The nanobody in this run started out covering a largely hydrophobic patch of strands and neighbouring loops on a bacterial DUF5680 domain-containing protein.

Target sequence: MILGEEVIWRNDTPLWSMNYYGRVTGEPFSGDFLKAALFEVPADKPYRGPDIFRQGDYTYHCQTNSDFTWFQGYEDIFYLDTRIYELHFHGGIIV

Starting nanobody: EVQLVESGGGVVQPGRSLRLSCAASGFTISDYAMHWVRQAPGKGLEWIGNIFRNGGTSYNPSLKSLVTISRDDSTNTLYLQMNSLRAEDTAIYYCARFAFNAFPFDEDARHYWGKGTLVTVSS

Computed backbone of the complex, before any changes:
Amino acid sequence: MILGEEVIWRNDTPLWSMNYYGRVTGEPFSGDFLKAALFEVPADKPYRGPDIFRQGDYTYHCQTNSDFTWFQGYEDIFYLDTRIYELHFHGGIIV
Amino acid sequence: EVQLVESGGGVVQPGRSLRLSCAASGFTISDYAMHWVRQAPGKGLEWIGNIFRNGGTSYNPSLKSLVTISRDDSTNTLYLQMNSLRAEDTAIYYCARFAFNAFPFDEDARHYWGKGTLVTVSS
Repeated sequence: MILGEEVIWRNDTPLWSMNYYGRVTGEPFSGDFLKAALFEVPADKPYRGPDIFRQGDYTYHCQTNSDFTWFQGYEDIFYLDTRIYELHFHGGIIV
Repeated sequence: EVQLVESGGGVVQPGRSLRLSCAASGFTISDYAMHWVRQAPGKGLEWIGNIFRNGGTSYNPSLKSLVTISRDDSTNTLYLQMNSLRAEDTAIYYCARFAFNAFPFDEDARHYWGKGTLVTVSS
């Protein structure tokens, strides 16, 4: 189970946030693989991972309608042909 | 040590243009998306825009026609060009490097802000 919020602050003033919720739906889930995928964050979408990233039997996908000010998206991980992880996210600028 | 130092602020007349600089040290600026953010007196933070690692840019829709972000990789410097300045553009301007989707316990998973440079648009 993955639930959280990321907020960018300068001192006590917020700028931007992202909320996400997700779940592991199968085994063998690998946190190391997820971290590796997120490390490959696209040059033009700095808030999750690339459209696709593969390592061994794991495949990461991410879809975002992207605008830093207002976005929503979805990511998942497959082990072979089985989805084993999914997460929804959204966020943007805080006024 | 990561440092961001803005410069180029000052008093400028309405309608004029101004270019702000942000000198980066402790990292290679083209390895990260870089951002400009401003704070007018008594207001919250307003995101201006960013430049991605590949050089593409994205802007706050309300400012898109007035600003341009660029960088010079050979001098490790980020720029903000502002045109047709108005009194409402009076603010402290910050450059920033944000950590999105970084490893939560990674030493590089921090947000870095410059100290800011004040721009006052006044006749």

All structures and effects here came from computational prediction, and none was checked by experiment. Numbering is sequential along each chain, not an antibody scheme. Every edit was made to the nanobody, on the best version so far: the working design.

## Design 1

In CDR3, Phe98 went to Asn and Asn101 to Thr. Phe98 had rested on target Ile8 and Leu15, while Asn101 hydrogen-bonded to the target backbone at Tyr47 and Arg48. The predicted verdict was a large loss. No reliable pose emerged; plausibly, polar Asn suited those greasy strand residues poorly, though either edit could have been responsible.

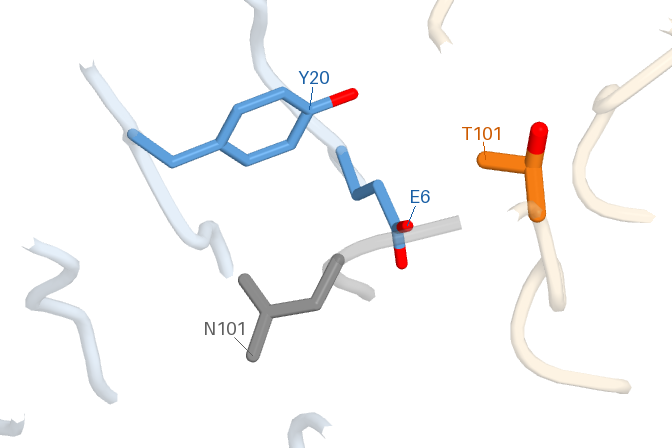
Asn101 to Thr, with the old side chain (gray) overlaid on the new (orange), near target Glu6 and Tyr20 (blue). Each close-up shows one of several predicted models, with close polar atoms joined by dashes; the discussion ignores those that don't recur across predictions.

## Design 2

Asn54 to Leu changed a CDR2 contact with target Ala43, and Phe98 to Tyr changed the ring on target Ile8 and Leu15. The computed effect on binding was strongly unfavourable. The complex could not be placed confidently. Burying an unpaired hydroxyl was one possible cost.

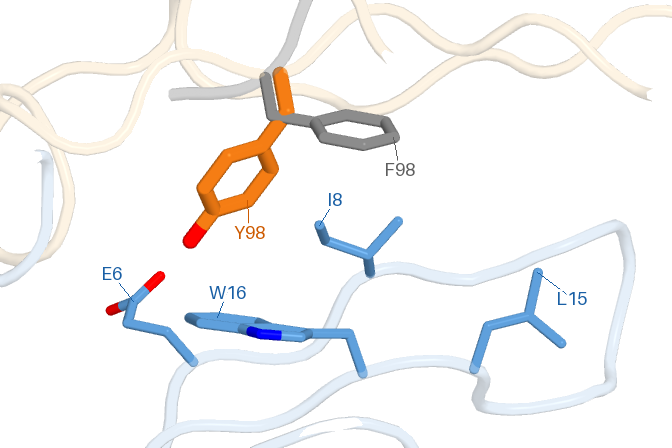
Phe98 to Tyr beside target Ile8, Leu15 and Trp16.

## Design 3

His35 to Val, in CDR1, came with Phe103 to Ile, in CDR3. His35 had leaned on target Phe68; Phe103 had no consistent partner. The prediction classed this mutant as sharply affinity-reducing. Without a dependable pose, the cause stayed open.

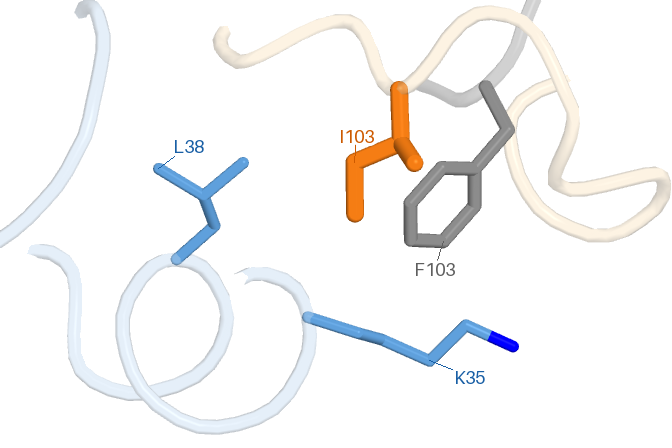
Phe103 to Ile, overlaid, near target Lys35 and Leu38.

## Design 4

Asn101 to Pro replaced the amide bonded to target Tyr47 and Arg48, and His111 to Ser shortened a CDR3 contact with target Ile8. Predicted affinity hardly moved, so neither edit was kept. Pro101 met target Glu6, Ser111 only grazed Ile8, and binder Phe103 reached target Leu38. The new packing may have offset the losses.

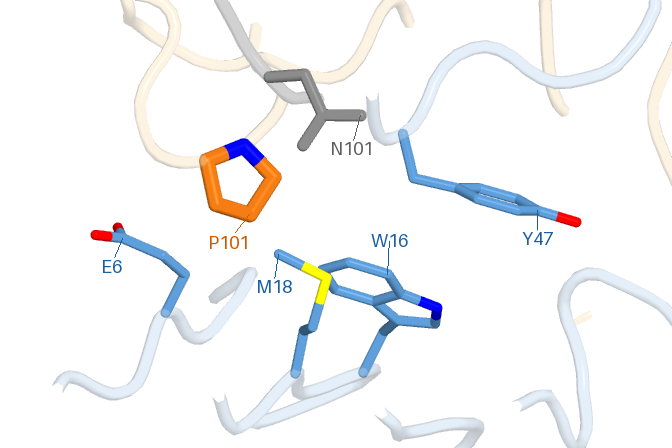
Asn101 to Pro, overlaid, near target Glu6, Trp16 and Tyr47.

## Design 5

His35 went to Ile and Phe100 to Val. Both had touched target Phe68, and Phe100, in CDR3, also reached target Ile8, Trp16 and Pro46. The modelled interaction was heavily disfavoured. No pose was trustworthy, but Val was probably too short to span that hydrophobic cluster, and replacing His35 may have added to the cost.

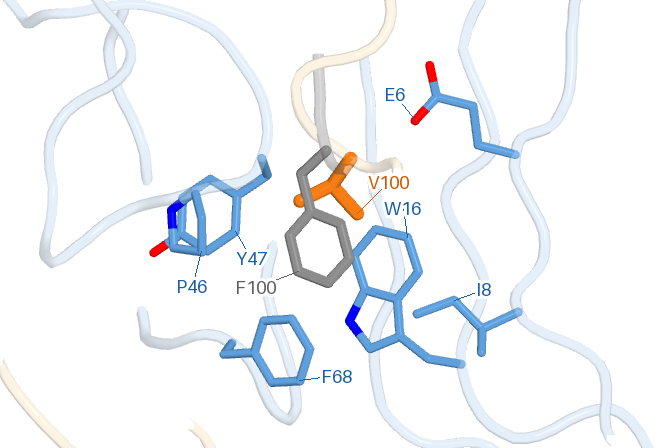
Phe100 to Val among target Ile8, Trp16, Pro46 and Phe68.

## Design 6

Phe52 to Gly removed a CDR2 ring lying on target Ala43, Asp44 and Pro46. Phe105 to Arg changed a CDR3 residue with no steady contact. The pair scored as a predicted gain and became the working design.

Gly52 only brushed target Ala43, which binder Asn54 also released. Arg105 had no stable partner, while binder Phe103 met target Leu34. Losing the bulky ring perhaps let the loops settle differently, but the contacts did not explain the gain.

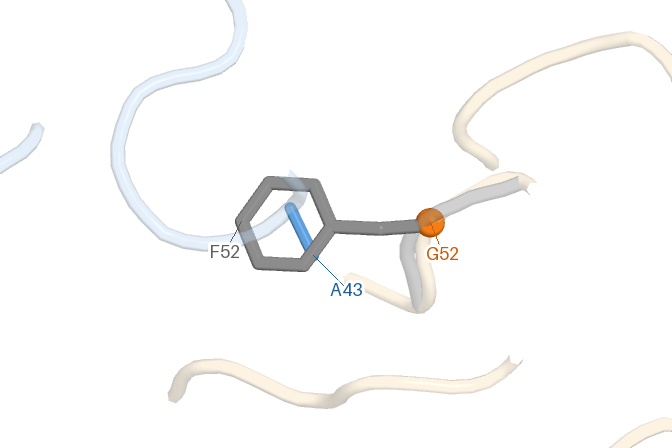
Phe52 to Gly, overlaid, beside target Ala43.

## Design 7

Phe100 to Arg altered the ring among target Ile8, Trp16, Pro46, Tyr47 and Phe68; Phe103 to Leu altered the one on target Leu34. The effect on predicted binding was unfavourable. Leu103 kept its partner, but Arg100 packed only against target Val41, suggesting that a charged chain could not replace the ring in that cluster.

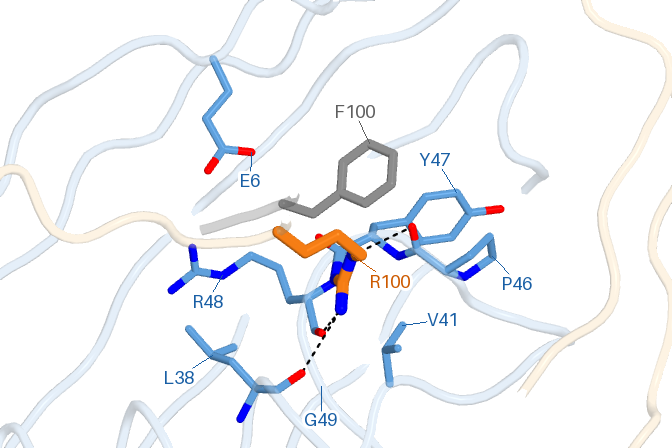
Phe100 to Arg near target Val41, Pro46 and Tyr47.

## Design 8

Arg53 went to Leu and Phe98 to Leu. Arg53, in CDR2, had lain against target Phe39 and bonded to its backbone; Phe98 had covered target Ile8 and Leu15. The mutant was computed to be affinity-reducing. Leu53 scarcely reached Phe39, Leu98 kept only Ile8, and other binder residues lost contacts with target Tyr20, Phe68 and Thr69. Leucine's side chain cannot hydrogen-bond, which may have mattered at 53.

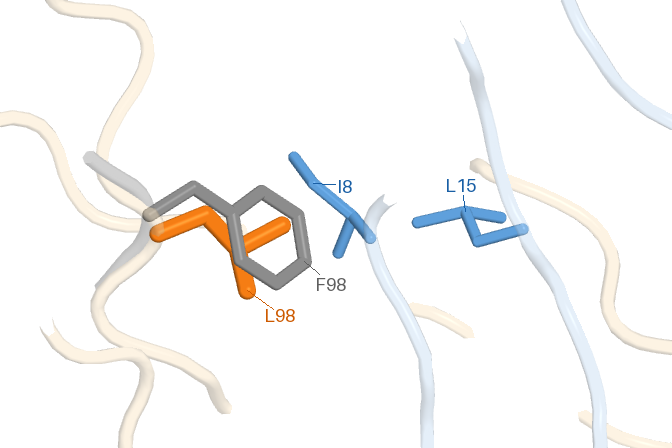
Phe98 to Leu beside target Ile8 and Leu15.

## Design 9

Arg53 to Met and Phe103 to Leu changed the partners of target Phe39 and Leu34, respectively. Predicted affinity fell steeply. No convincing pose remained. Met offers much of arginine's reach without its charge or hydrogen-bond donors, a possible reason.

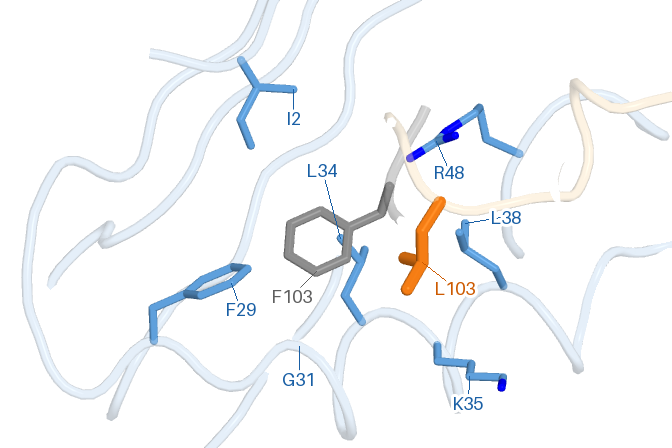
Phe103 to Leu near target Leu34, Lys35 and Leu38.

## Design 10

Arg53 to Tyr and Phe103 to Trp put large rings at those same contacts with target Phe39 and Leu34. The interaction was predicted to be disfavoured. Trp103 spread over target Ile2, Leu34, Lys35 and Leu38, but Tyr53 only skimmed target Glu40 through Ala43, without the backbone bond. The broader packing apparently did not compensate.

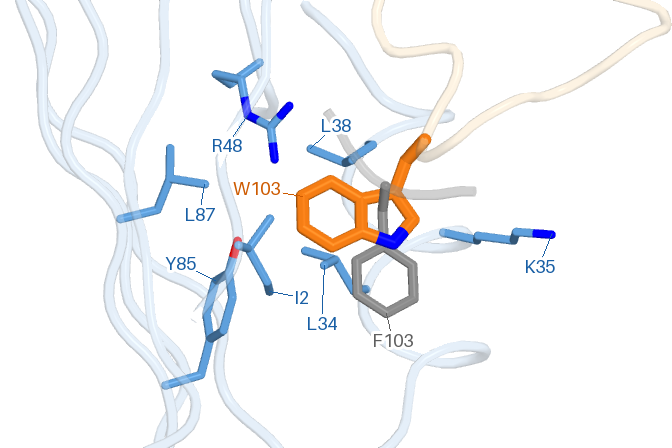
Phe103 to Trp among target Ile2, Leu34, Lys35 and Leu38.

## Design 11

Arg53 to Trp replaced the bond donor to target Phe39, and Phe98 to Tyr added a hydroxyl by target Ile8 and Leu15. The computed verdict was a large loss. The pose was too uncertain to read, though both edits resembled earlier losing changes.

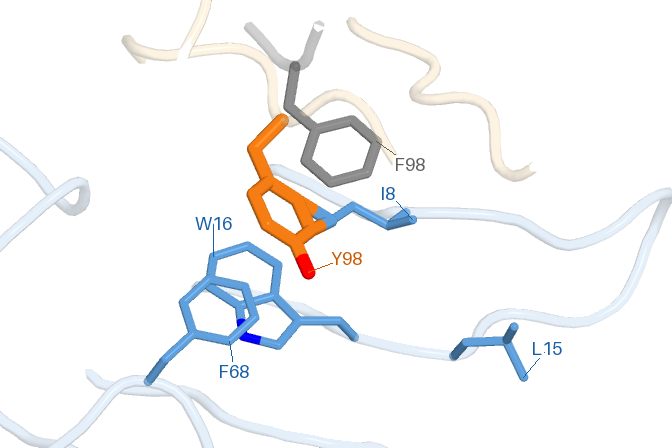
Phe98 to Tyr near target Ile8, Leu15 and Phe68.

## Design 12

Ala33 went to Asp and His111 to Ser. Ala33, in CDR1, had just grazed target Pro46, and His111 had rested on target Ile8. The effect on modelled binding was favourable, and both edits joined the working design.

Asp33 packed against target Val41 and Pro46, while Ser111 nearly let go of Ile8. Binder Ser58 bonded to the backbone of target Ala43, and binder Pro61 met target Asp67. A slightly longer residue at 33 may have seated this edge better, although its effect was never isolated.

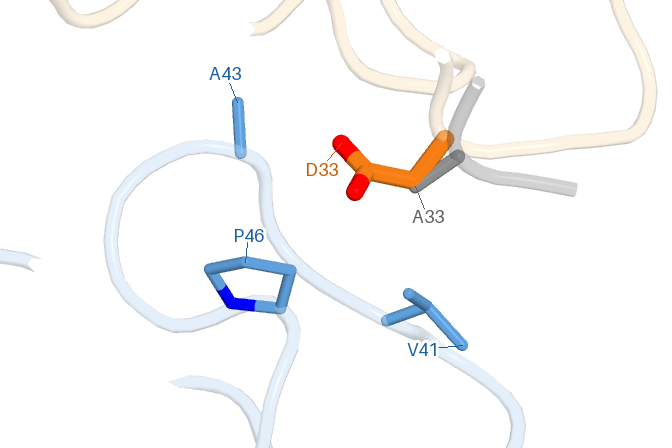
Ala33 to Asp beside target Val41, Ala43 and Pro46.

## Design 13

Phe98 to Met replaced the ring now touching target Ile8, Leu15 and Phe68. Asn101 to Arg changed a residue whose backbone bonded to target Glu6. The mutant was predicted to be strongly affinity-reducing. No reliable pose showed why; two long, flexible side chains may have unsettled CDR3.

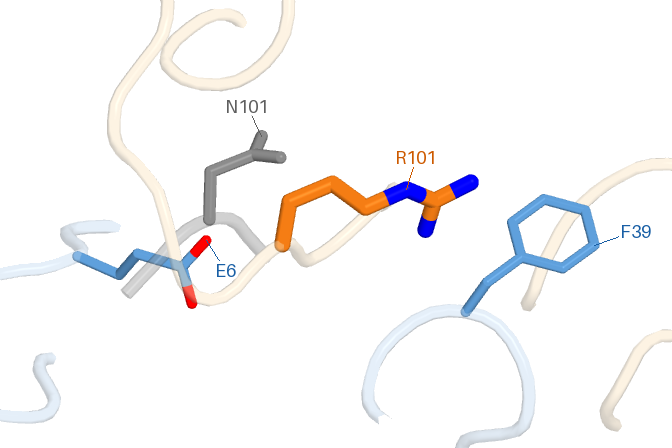
Asn101 to Arg near target Glu6 and Phe39.

## Design 14

Asp33 to Phe enlarged the contact with target Val41 and Pro46, and Phe100 to Met removed the ring from the cluster around target Trp16. Computed affinity dropped sharply. Phe33 added target Pro42 and Ala43, but Met100 held only Pro46. Hydrophobicity alone seemed insufficient at 100, where a broad, flat ring probably fitted better.

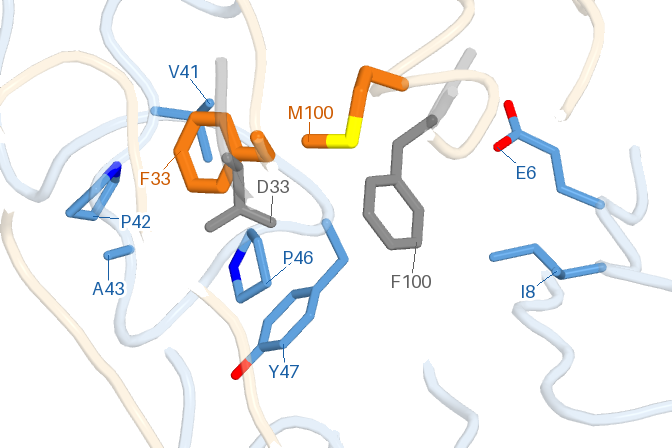
Phe100 to Met and Asp33 to Phe near target Ile8, Val41 and Pro46.

## Design 15

Phe98 went to Leu and Arg110 to Glu. Phe98 had touched target Ile8, Leu15 and Phe68; Arg110, in CDR3, had no lasting contact. The modelled interaction was favoured, and this became the working design.

Leu98 touched only Ile8, and Glu110 had no steady partner. However, binder Phe103 gained packing and a backbone hydrogen bond with target Tyr20, and binder Arg53 reached target Val41. Either the smaller side chain or the reversed charge may have repositioned CDR3. Leu98 had also appeared in design 8, so its company evidently mattered.

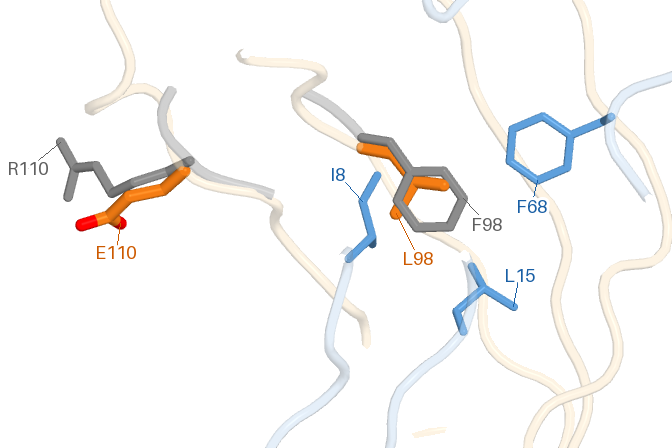
Phe98 to Leu and Arg110 to Glu, with target Ile8, Leu15 and Phe68.

## Design 16

Ala99 to Asp changed a CDR3 residue lightly touching target Glu6 and Ile8; Asn101 to Leu changed one bonded through its backbone to Glu6. The predicted verdict was a heavy loss. Leu101 kept that bond, but Asp99 had no stable contact, and binder Ala102 and Arg53 lost bonds to target Glu6 and Glu40, respectively. Repulsion between Asp99 and Glu6 was a plausible cause.

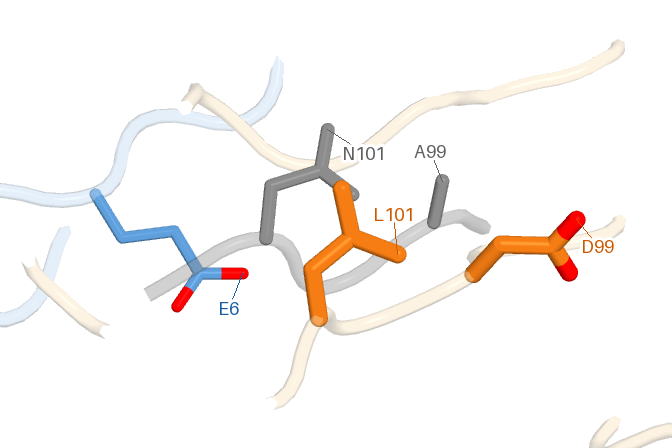
Asn101 to Leu and Ala99 to Asp near target Glu6.

## Design 17

Phe103 went to Asp and Arg105 to Phe. By now Phe103 sat among target Ile2, Tyr20, Leu34 and Tyr85, and Arg105 bonded to the target backbone at Leu38 and Tyr47. The computed effect on binding was very unfavourable. Asp103 touched only Leu38, and Phe105 lay on target Phe29 and Leu34 without those bonds. Losing both a hydrophobic anchor and a polar one probably hurt.

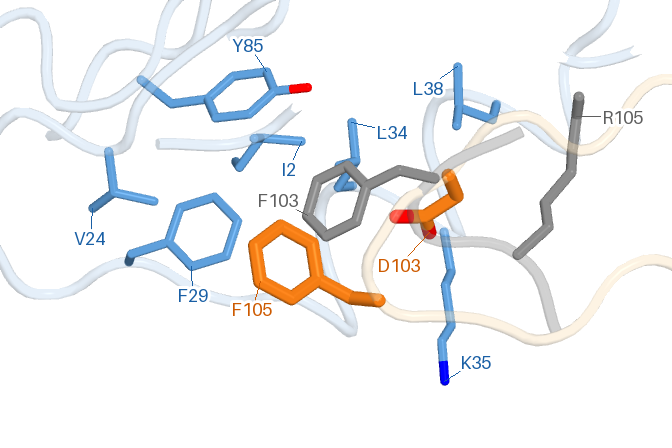
Phe103 to Asp and Arg105 to Phe near target Phe29, Leu34 and Leu38.

## Design 18

Asn101 to Ala trimmed the residue bonded to target Glu6, and Arg105 to Phe again replaced the link to target Leu38 and Tyr47. The prediction classed the mutant as strongly affinity-reducing. Ala101 kept its backbone bond, whereas Phe105 shifted to target Gly31, Leu34 and Lys35. Binder Arg53 and Phe103 lost bonds to target Glu40 and Tyr20, respectively, hinting that Arg105 helped hold the arrangement together.

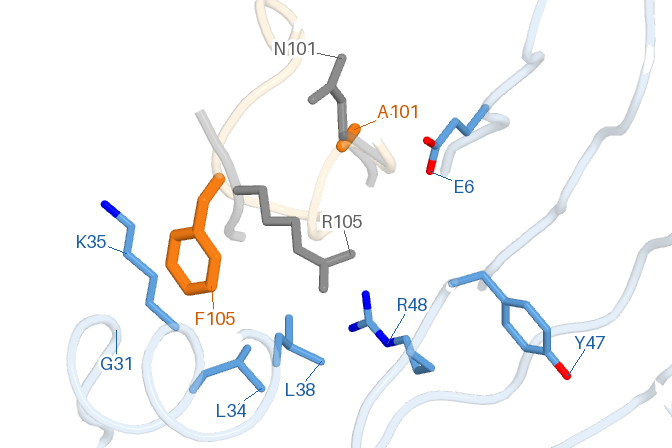
Arg105 to Phe and Asn101 to Ala near target Glu6, Leu34 and Lys35.

## What the predictions favoured

The best design was design 15, predicted to bind far better than the start. It carried Ala33 to Asp, Phe52 to Gly, Phe98 to Leu, Phe105 to Arg, Arg110 to Glu and His111 to Ser.

Final nanobody: EVQLVESGGGVVQPGRSLRLSCAASGFTISDYDMHWVRQAPGKGLEWIGNIGRNGGTSYNPSLKSLVTISRDDSTNTLYLQMNSLRAEDTAIYYCARLAFNAFPRDEDAESYWGKGTLVTVSS

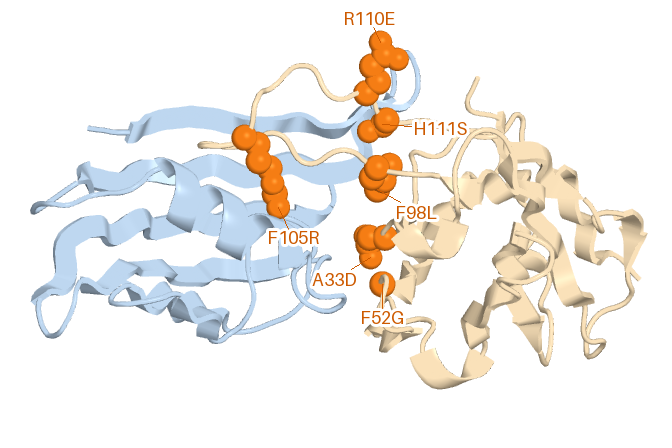
The final complex, with the target pale blue, the binder pale orange and the changed side chains as orange spheres.

The predictions favoured two aromatic anchors in CDR3: Phe100 against target Ile8, Trp16, Pro46, Tyr47 and Phe68, and Phe103 against target Ile2, Tyr20, Leu34 and Tyr85. They also favoured long hydrogen-bond donors reaching the target backbone, with Arg53 bonding to Phe39 and Glu40, and Arg105 to Leu38 and Tyr47. The binder backbone at 101 and 102 held target Glu6, while the unedited framework residues Val37, Leu45, Trp47 and Trp113 covered the surface around target Leu15 and Phe68.

Around these, the preferred combination had small residues at binder positions 52, 99 and 111, Asp at 33, His at 35, Leu at 98 and Glu at 110. Because edits came in pairs, each single-position preference remained an inference. With that caution, the predictions argued against replacing either anchor ring, swapping Arg53 or Arg105 for hydrophobic residues, or placing a polar group at 98 or an acid at 99.